# Reshaping a nanobody against a Topo VI/Spo11 TOPRIM protein

The target is a topoisomerase 6 subunit A/Spo11 TOPRIM domain-containing protein from the TACK group of archaea, and the sequence here may be just one domain of it. The site combines an exposed β-strand edge with neighbouring helices and loops.

Target sequence: MSLPVVILTDGDVYGEHIAMVIKSGSANAAHLRELTVPDAKWVGVWATDIEKYKLPTIPMTESDIKRCHDLKKDPRYQDGIWKKELEVFLKIKRKAELEAFSKYGLTNITDKYLPQKLELAKSL

Starting nanobody (VHH, 121 residues): EVQLVESGGGVVQPGGSLRLSCAASGFGFIILQMYWYRQAAGIERELIARITMDGSTEYVDSVKGRFTISRDNSENTMYLQMNSLRAEDTGLYYCAAPVYFPGLNVILLYWGQGTLVTVSS

Predicted starting complex, target first:
């Protein structure tokens, strides 16, 4: 039994949608076809993790907010984690970028944050 | 796309040595770090060693001084030299790598299938 591919994106609406498209595919994301992995688990960065892990954030832009509202109409965002995280982004109006962790921030994510999130991927 | 393949596992006596390899295949990515995990029967998978792009290494205490991780970035391959093996080192050894896709600004973590190490007593 092979282990699932794990997806880690920016903690913003665009990152959430990249994770959605990697799992489900998209007509407008032909460049992602080669990476479509239905069994992959999106483990972060979640909006709900921003408070939990005290992540550095910046304000969402008007484009970010508009994108959230547009995605709320998408059938794939009507339940589960996809709906939950989208709603939390709109509530907090903050986003966390992977590069906000510095040059070595990606390393900190992969050393600390990611192992913890792997337990969530196991539990389903 | 990206595939990690471990090799080098086997049966060895206590005090013996093994060298594990993990080769990554594919294109269009940057391997940020490479990890070795191990999983003994009935126990959660544990991270035991990691190596960064620039060669910095870290180990859990139980393997420090006995295991050495290294990588060859030109071959996208990492190694785990395991010396002074003990019965408690028996388990399935997985490589894992967080792989950055700059065109997508996403990190995907890939796992190998695992290679079995048995330290017979």
């Amino acid at each position: 039994m092979s282990l699932p591919v794990v997806i880690l994106t920016d903690g913003d609406v665009y990152g959430e949608h990249i994770a959605m498209v990697i799992k489900s595919g998209s007509a407008n994301a032909a460049h992602l076809r080669e990476l479509t992995v239905p069994d992959a688990k999106w483990v972060g960065v979640w909006a709900t993790d921003i408070e939990k892990y005290k992540l550095p954030t910046i304000p969402m832009t008007e484009s970010d907010i508009k994108r959230c509202h547009d995605l709320k109409k998408d059938p794939r965002y009507q339940d589960g984690i996809w709906k939950k995280e989208l709603e939390v982004f709109l509530k907090i109006k903050r986003k966390a970028e992977l590069e906000a962790f510095s040059k070595y921030g990606l390393t900190n994510i992969t050393d600390k944050y990611l192992p913890q999130k792997l337990e969530l991927a196991k539990s389903l | 796309e990206v595939q990690l393949v471990e090799s080098g596992g086997g049966v060895v006596q206590p005090g013996g040595s093994l060298r594990l390899s993990c080769a990554a295949s594919g294109f269009g990515f940057i391997i940020l770090q490479m990890y070795w995990y191990r999983q003994a029967a009935g126990i959660e998978r544990e991270l035991i060693a990691r190596i960064t792009m620039d060669g910095s290494t870290e180990y859990v205490d139980s393997v420090k001084g006995r295991f050495t991780i290294s990588r060859d970035n030109s071959e996208n391959t990492m190694y785990l030299q395991m010396n002074s093996l003990r019965a408690e080192d028996t388990g399935l050894y997985y490589c894992a790598a967080p792989v950055y896709f700059p065109g997508l600004n996403v990190i995907l973590l890939y796992w190998g299938q695992g290679t079995l190490v048995t330290v017979s007593s």

All structures and binding outcomes here were predicted by computer, and none was measured. Residues are numbered sequentially along each chain, without an antibody numbering scheme.

In the starting model, the binder's CDR3 loop ran alongside the target strand, with Ile107 and Leu109 making backbone hydrogen bonds to target Leu8 and Val6. Binder Gln33, Tyr35 and Arg50 met a polar patch at target Thr110 and Asp111. A script made each variant from the current lead, the best design up to that point.

## Ile107Phe and Leu108Met

With these two CDR3 replacements, predicted affinity was lower than for the starting design. Binder Phe107 kept the backbone bond to target Leu8 but traded target Leu98 for Leu106 and Ile109. Binder Met108 still touched target Val5 and Ile7 and added Ile22. The contacts offer no clear explanation for the decline.

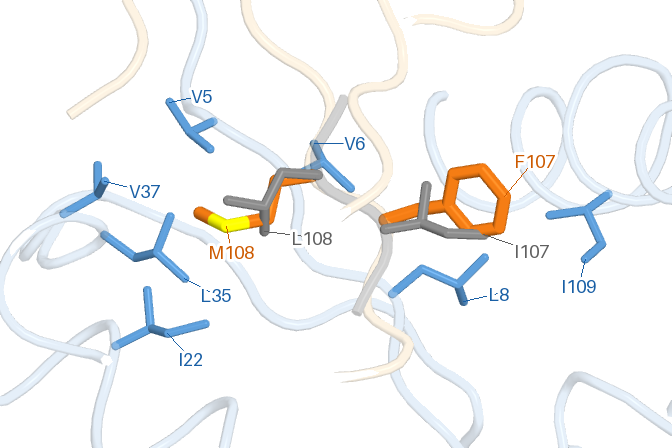
Ile107Phe and Leu108Met, with old side chains gray, new ones orange, and target residues including Val5, Leu8, Ile22 and Ile109 blue. Here and below, any dashes link polar atoms that lie close in one sampled model; some don't hold up in repeat predictions, and the text doesn't count them.

## Asn105Arg and Val106Trp

This pair was predicted to bind much more weakly. Binder Asn105 had hydrogen-bonded to target Asp10, while Val106 rested against target Thr9 and Ile18. The variant could not be placed reliably, so crowding by the larger side chains is only a possibility.

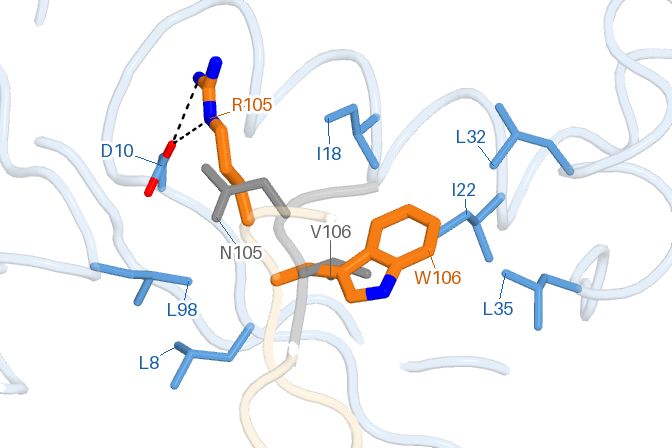
Asn105Arg and Val106Trp with target Asp10, Ile18 and Ile22.

## Val106Phe and Leu108Tyr

Predicted binding was much weaker with these two aromatic replacements. The original side chains lay against target Thr9, Ile18, Val5 and Ile7. Rings may be too bulky for that face of the strand, though there was no dependable model of the complex to check.

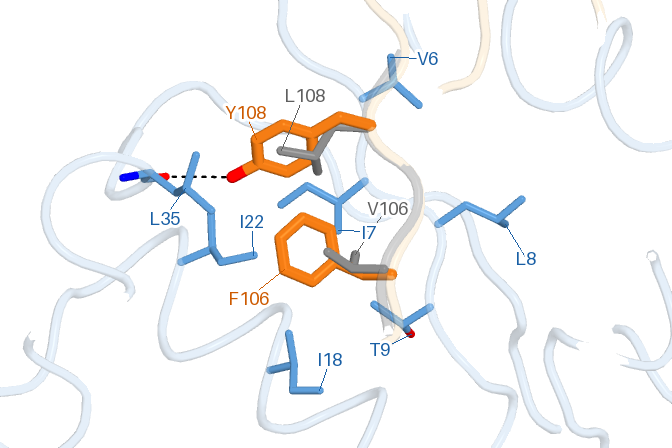
Val106Phe and Leu108Tyr with target Ile7, Thr9 and Ile18.

## Arg50Ser, Pro98Gln and Ile107Met

Together, these replacements lowered predicted affinity sharply. Serine could not reproduce the salt bridge from binder Arg50 to target Asp111, and the other changes altered residues that had touched target Thr110, Leu8 and Leu98. No trustworthy pose emerged, and the three effects cannot be separated.

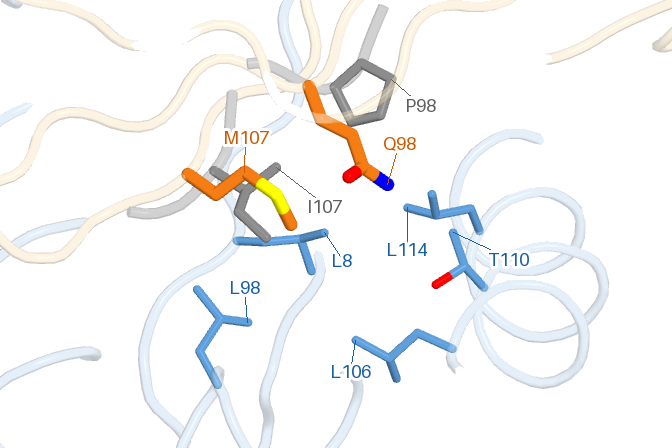
Ile107Met and Pro98Gln with target Leu8, Leu98 and Thr110.

## Ile107Val and Leu108Trp

This variant had far lower predicted affinity. It shortened the side chain facing target Leu8 and Leu98 and enlarged the one facing target Val5 and Ile7. That may have put bulk on the less accommodating side of the strand, but the new arrangement was too uncertain to interpret.

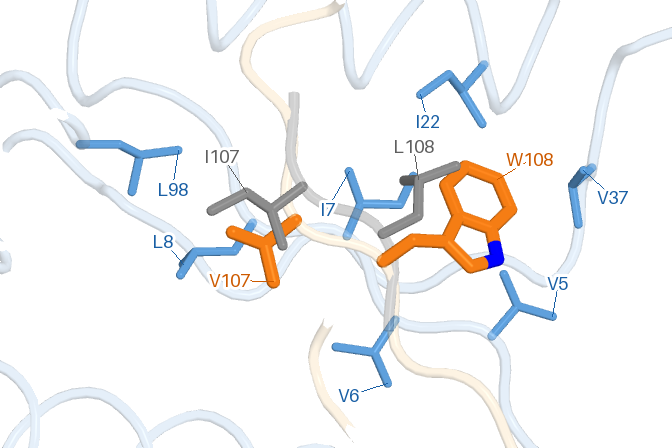
Ile107Val and Leu108Trp with target Val5, Ile7, Leu8 and Leu98.

## Tyr35Thr and Leu109Trp

Predicted binding was weaker after these replacements. Binder Trp109 preserved the contacts with target Val6 and Leu118 and added Leu114. However, Thr35 lost the tyrosine's packing and hydrogen bond at target Thr110, and binder Gln33 lost its bond to target Asp111. Threonine was probably too short to span the gap.

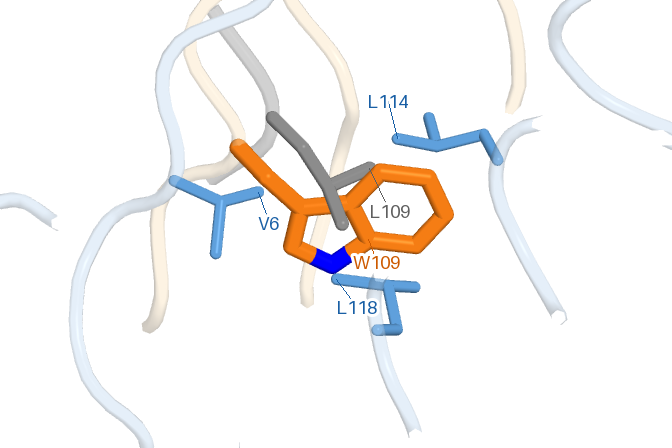
Leu109Trp with target Val6, Leu114 and Leu118.

## Gln33His and Arg50Tyr

The nanobody carrying this pair was predicted to bind more weakly. Its His33 retained hydrogen bonds to target Thr110 and Asp111, but Tyr50 made no lasting contact. Losing arginine's salt bridge to target Asp111 is a plausible cause, though it was not tested alone.

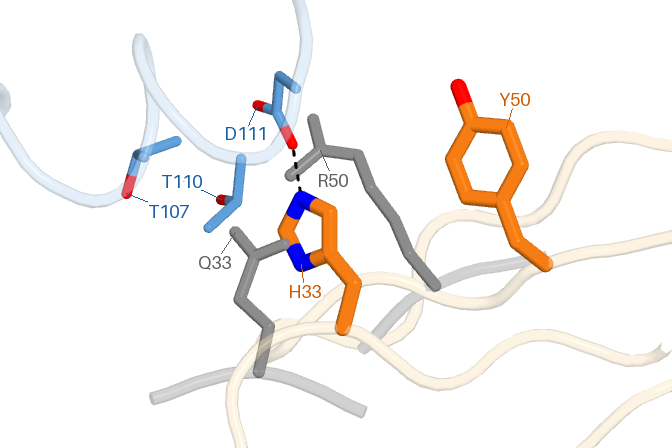
Gln33His and Arg50Tyr with target Thr107, Thr110 and Asp111.

## Thr52Ala and Met53Lys

Predicted affinity was higher with these CDR2 replacements, and the variant became the current lead. Binder Thr52 had only grazed target Thr107, and neither Met53 nor the new residues touched the target consistently. Elsewhere, binder Leu32 settled against target Thr110 as Gln33 lost its hydrogen bond there. These contacts do not readily explain the gain.

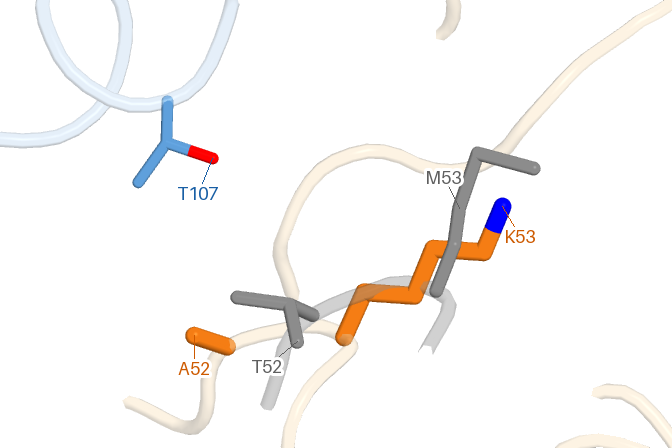
Thr52Ala and Met53Lys with target Thr107.

## Gln33Ile and Leu108Val

Added to the new lead, these replacements weakened predicted binding. Binder Ile33 still lay against target Thr110, but its hydrocarbon side chain could not hydrogen-bond to Asp111. Binder Val108 merely brushed target Val5 and Val6, where leucine had packed against Val5 and Ile7. Binder Arg45 and Arg50 also lost hydrogen bonds, suggesting a generally looser interface.

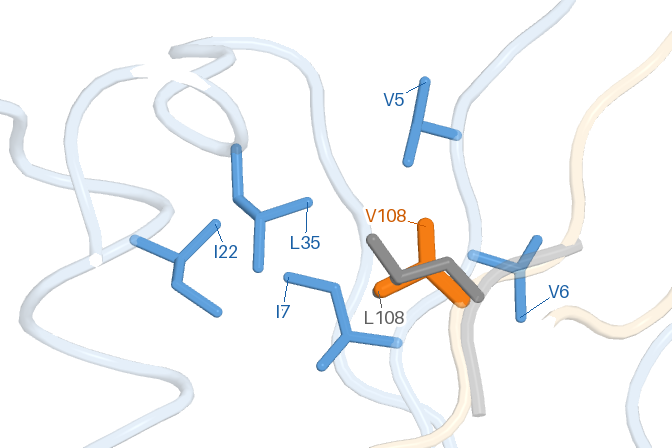
Leu108Val with target Val5, Val6 and Ile7.

## Gln33Ile and Glu58Lys

This combination was predicted to bind much more tightly and became the current lead. Binder Glu58 had made no stable contact in the previous lead, and in the starting model it sat near the like-charged target Asp111. Lys58 formed a salt bridge with that aspartate, while Ile33 gave up the hydrogen bond to it and stayed against target Thr110.

The nanobody also shifted, bringing its Tyr35 onto target Pro115 and Leu118 and moving its Leu32 from target Thr110 to Ser102. Since Gln33Ile also appeared in the preceding variant, the charge reversal is the likelier contributor, but neither replacement was isolated.

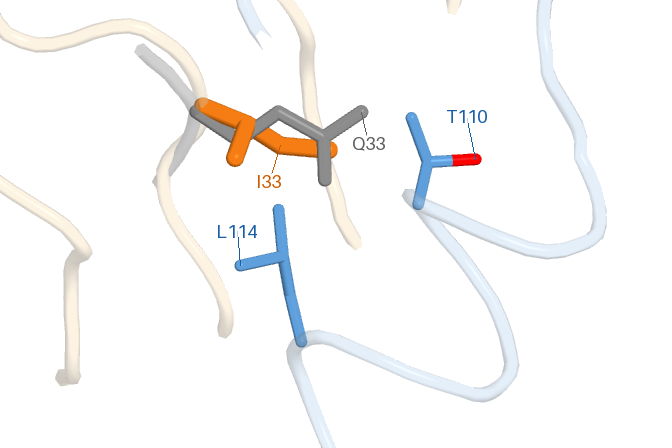
Gln33Ile with target Thr110 and Leu114, the old binder laid onto the new pose.

## Arg50Glu and Leu109Ile

Predicted affinity fell with this pair. Binder Glu50 put a negative charge beside target Asp111, where arginine had made a salt bridge. Binder Ile109 kept the backbone bond to target Val6 but lost leucine's packing against target Leu8, Lys117 and Ala121. Both repulsion and a poorer fit may have contributed.

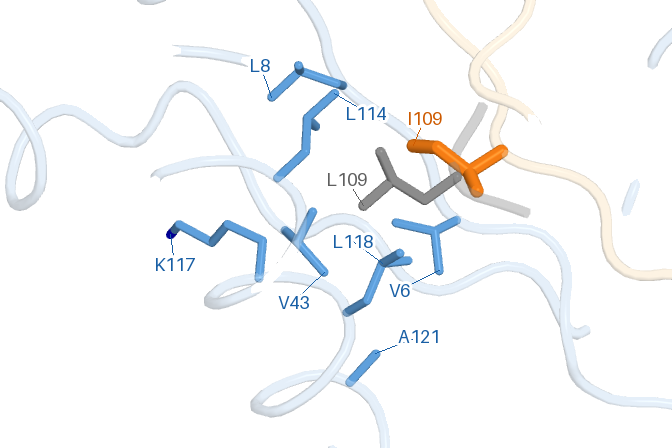
Leu109Ile with target Val6, Leu8, Lys117, Leu118 and Ala121.

## Leu32Arg, Ile107Trp and Leu108Val

These three replacements strengthened predicted binding, and all were carried into the current lead. Binder Arg32 kept leucine's contact with target Ser102 and added a salt bridge to Glu99. Binder Trp107 preserved the backbone bond and the packing against target Leu8 and Leu98, and its broad ring also reached target Thr9 and Glu99.

Binder Val108 touched target Val5 but no longer Ile7. The gains around target Glu99 may have outweighed that loss, so valine may simply have been tolerated.

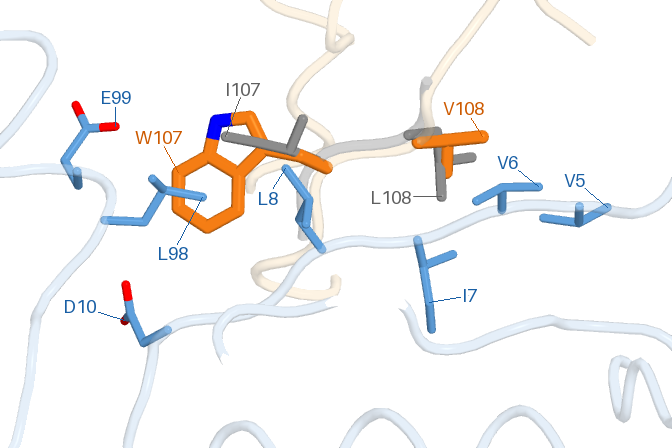
Ile107Trp and Leu108Val with target Val5, Leu8, Leu98 and Glu99.

## Tyr35Asp, Arg50Gln and Pro98Leu

Predicted binding was far weaker for this variant. Binder Asp35 lost all of tyrosine's contacts with target Thr110, Pro115 and Leu118, and neutral Gln50 lost the salt bridge to target Asp111. Binder Leu98 touched target Leu114, as proline had. The nanobody changed position, plausibly because two anchors had gone at once.

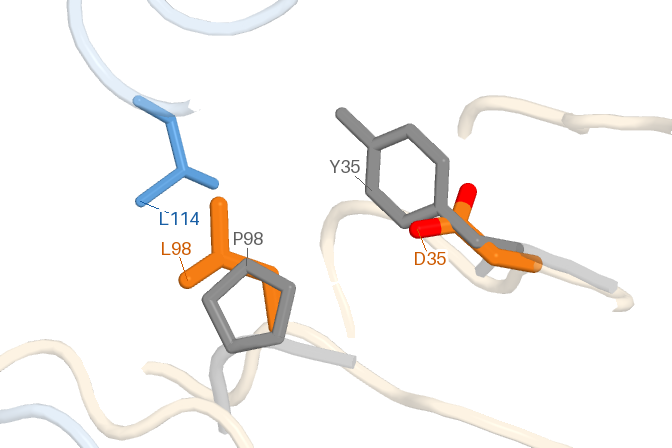
Tyr35Asp and Pro98Leu with target Leu114, the old binder laid onto the new pose.

## Ala96Phe and Trp107Ile

A large drop in predicted affinity followed these replacements. Returning binder position 107 to isoleucine gave up target Thr9 and Glu99. Binder Phe96 touched target Leu118, as alanine had, but the pose moved and binder Tyr35 lost its bond to target Thr110 and its contact with Pro115. Isoleucine had served in earlier leads, so the bulky Phe96 may have helped push the surfaces out of alignment.

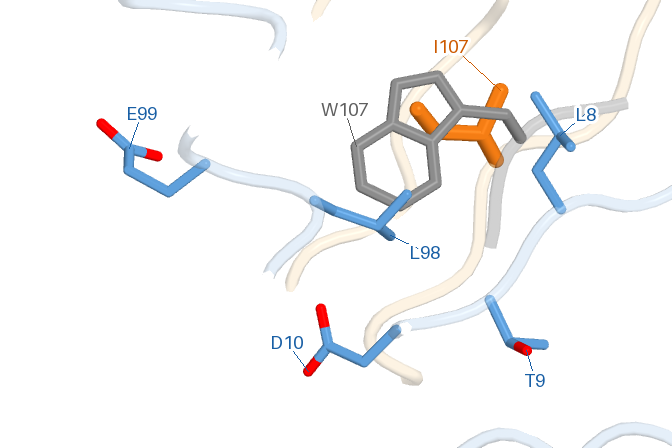
Trp107Ile with target Leu8, Thr9, Leu98 and Glu99.

## Pro98Trp, Leu104Lys and Trp107Asn

This trio was predicted to bind far more weakly. Small, polar Asn107 held on to target Leu8 but lost Thr9, Leu98 and Glu99. Binder Trp98 met target Leu8 instead of Leu114, while binder position 104 remained peripheral. In the altered pose, binder Tyr35 lost its hydrogen bond and much of its packing, so the disruption apparently spread beyond CDR3.

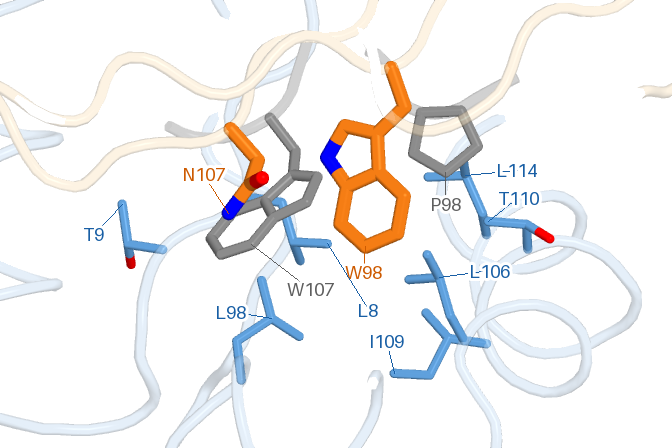
Trp107Asn and Pro98Trp with target Leu8, Thr9, Leu98 and Leu114.

## Tyr35Ser and Trp107Leu

Replacing these two aromatic residues made predicted affinity much lower. Binder Ser35 no longer engaged the target, and Leu107 kept target Leu8 but exchanged Thr9, Leu98 and Glu99 for Ile109. As the nanobody shifted, its Tyr37 lost a hydrogen bond to the backbone of target Pro115. The smaller side chains probably could not cover the same surfaces as the rings.

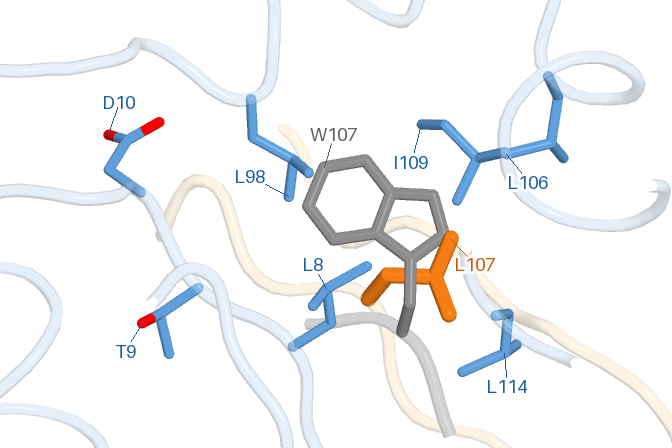
Trp107Leu with target Leu8, Thr9, Leu98 and Ile109.

## Arg32Asp and Trp107His

Predicted binding weakened greatly with this pair. Both original binder residues had contacted target Glu99. Aspartate could repel that glutamate, and histidine offers less hydrophobic surface than tryptophan, but without a reliable pose these remain inferences.

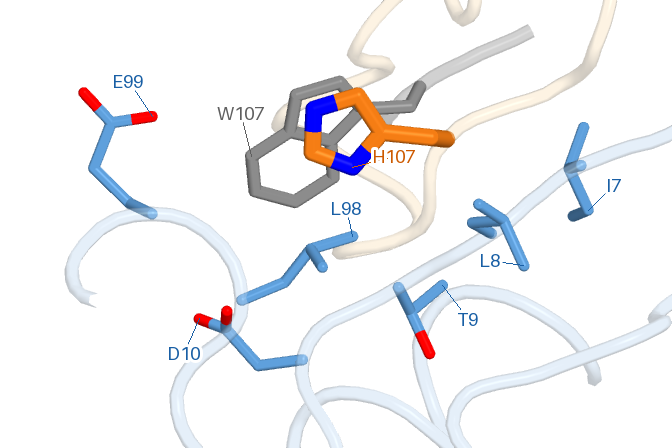
Trp107His with target Leu8, Leu98 and Glu99, the variant laid onto the earlier design's pose.

## The final design

The best design overall carried Leu32Arg, Gln33Ile, Thr52Ala, Met53Lys, Glu58Lys, Ile107Trp and Leu108Val. It was predicted to bind much more tightly than the starting nanobody, and its interface was modelled with confidence.

Final sequence: EVQLVESGGGVVQPGGSLRLSCAASGFGFIIRIMYWYRQAAGIERELIARIAKDGSTKYVDSVKGRFTISRDNSENTMYLQMNSLRAEDTGLYYCAAPVYFPGLNVWVLYWGQGTLVTVSS

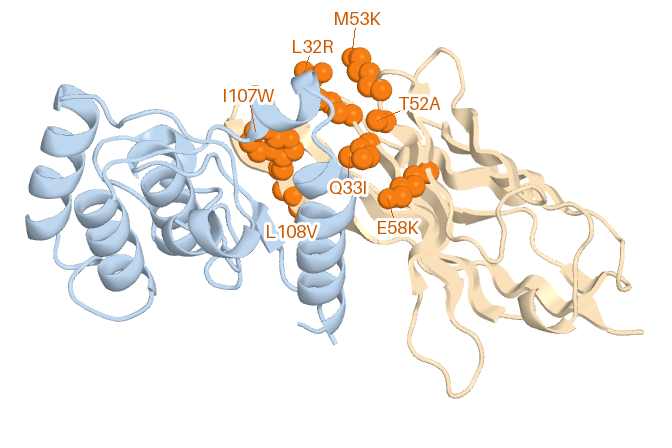
The final complex, with the target pale blue, the binder pale orange, and side chains that differ from the start as orange spheres.

## What this target wants from a binder

The predictions favor a CDR3 that pairs with the target strand at Val6 and Leu8. Tryptophan at binder position 107 and leucine at 109 extended that pairing into packing against the nearby helices. Modest aliphatic side chains suited binder positions 106 and 108.

They also favor positive charges facing the target's acidic residues: binder Arg50 and Lys58 at target Asp111, Arg32 at target Glu99, and Arg45 at target Glu119. Binder Tyr35 supplied both a hydrogen bond and a broad packing surface, supported along the same target stretch by framework Tyr37, Leu47 and Trp111.

Because replacements always came in groups, the cautions are patterns rather than isolated effects. The predictions argue against shrinking binder Tyr35 or Trp107, removing the positive charge at 50, placing acids at 32 or 50, and putting aromatic rings at 96, 98, 106 or 108.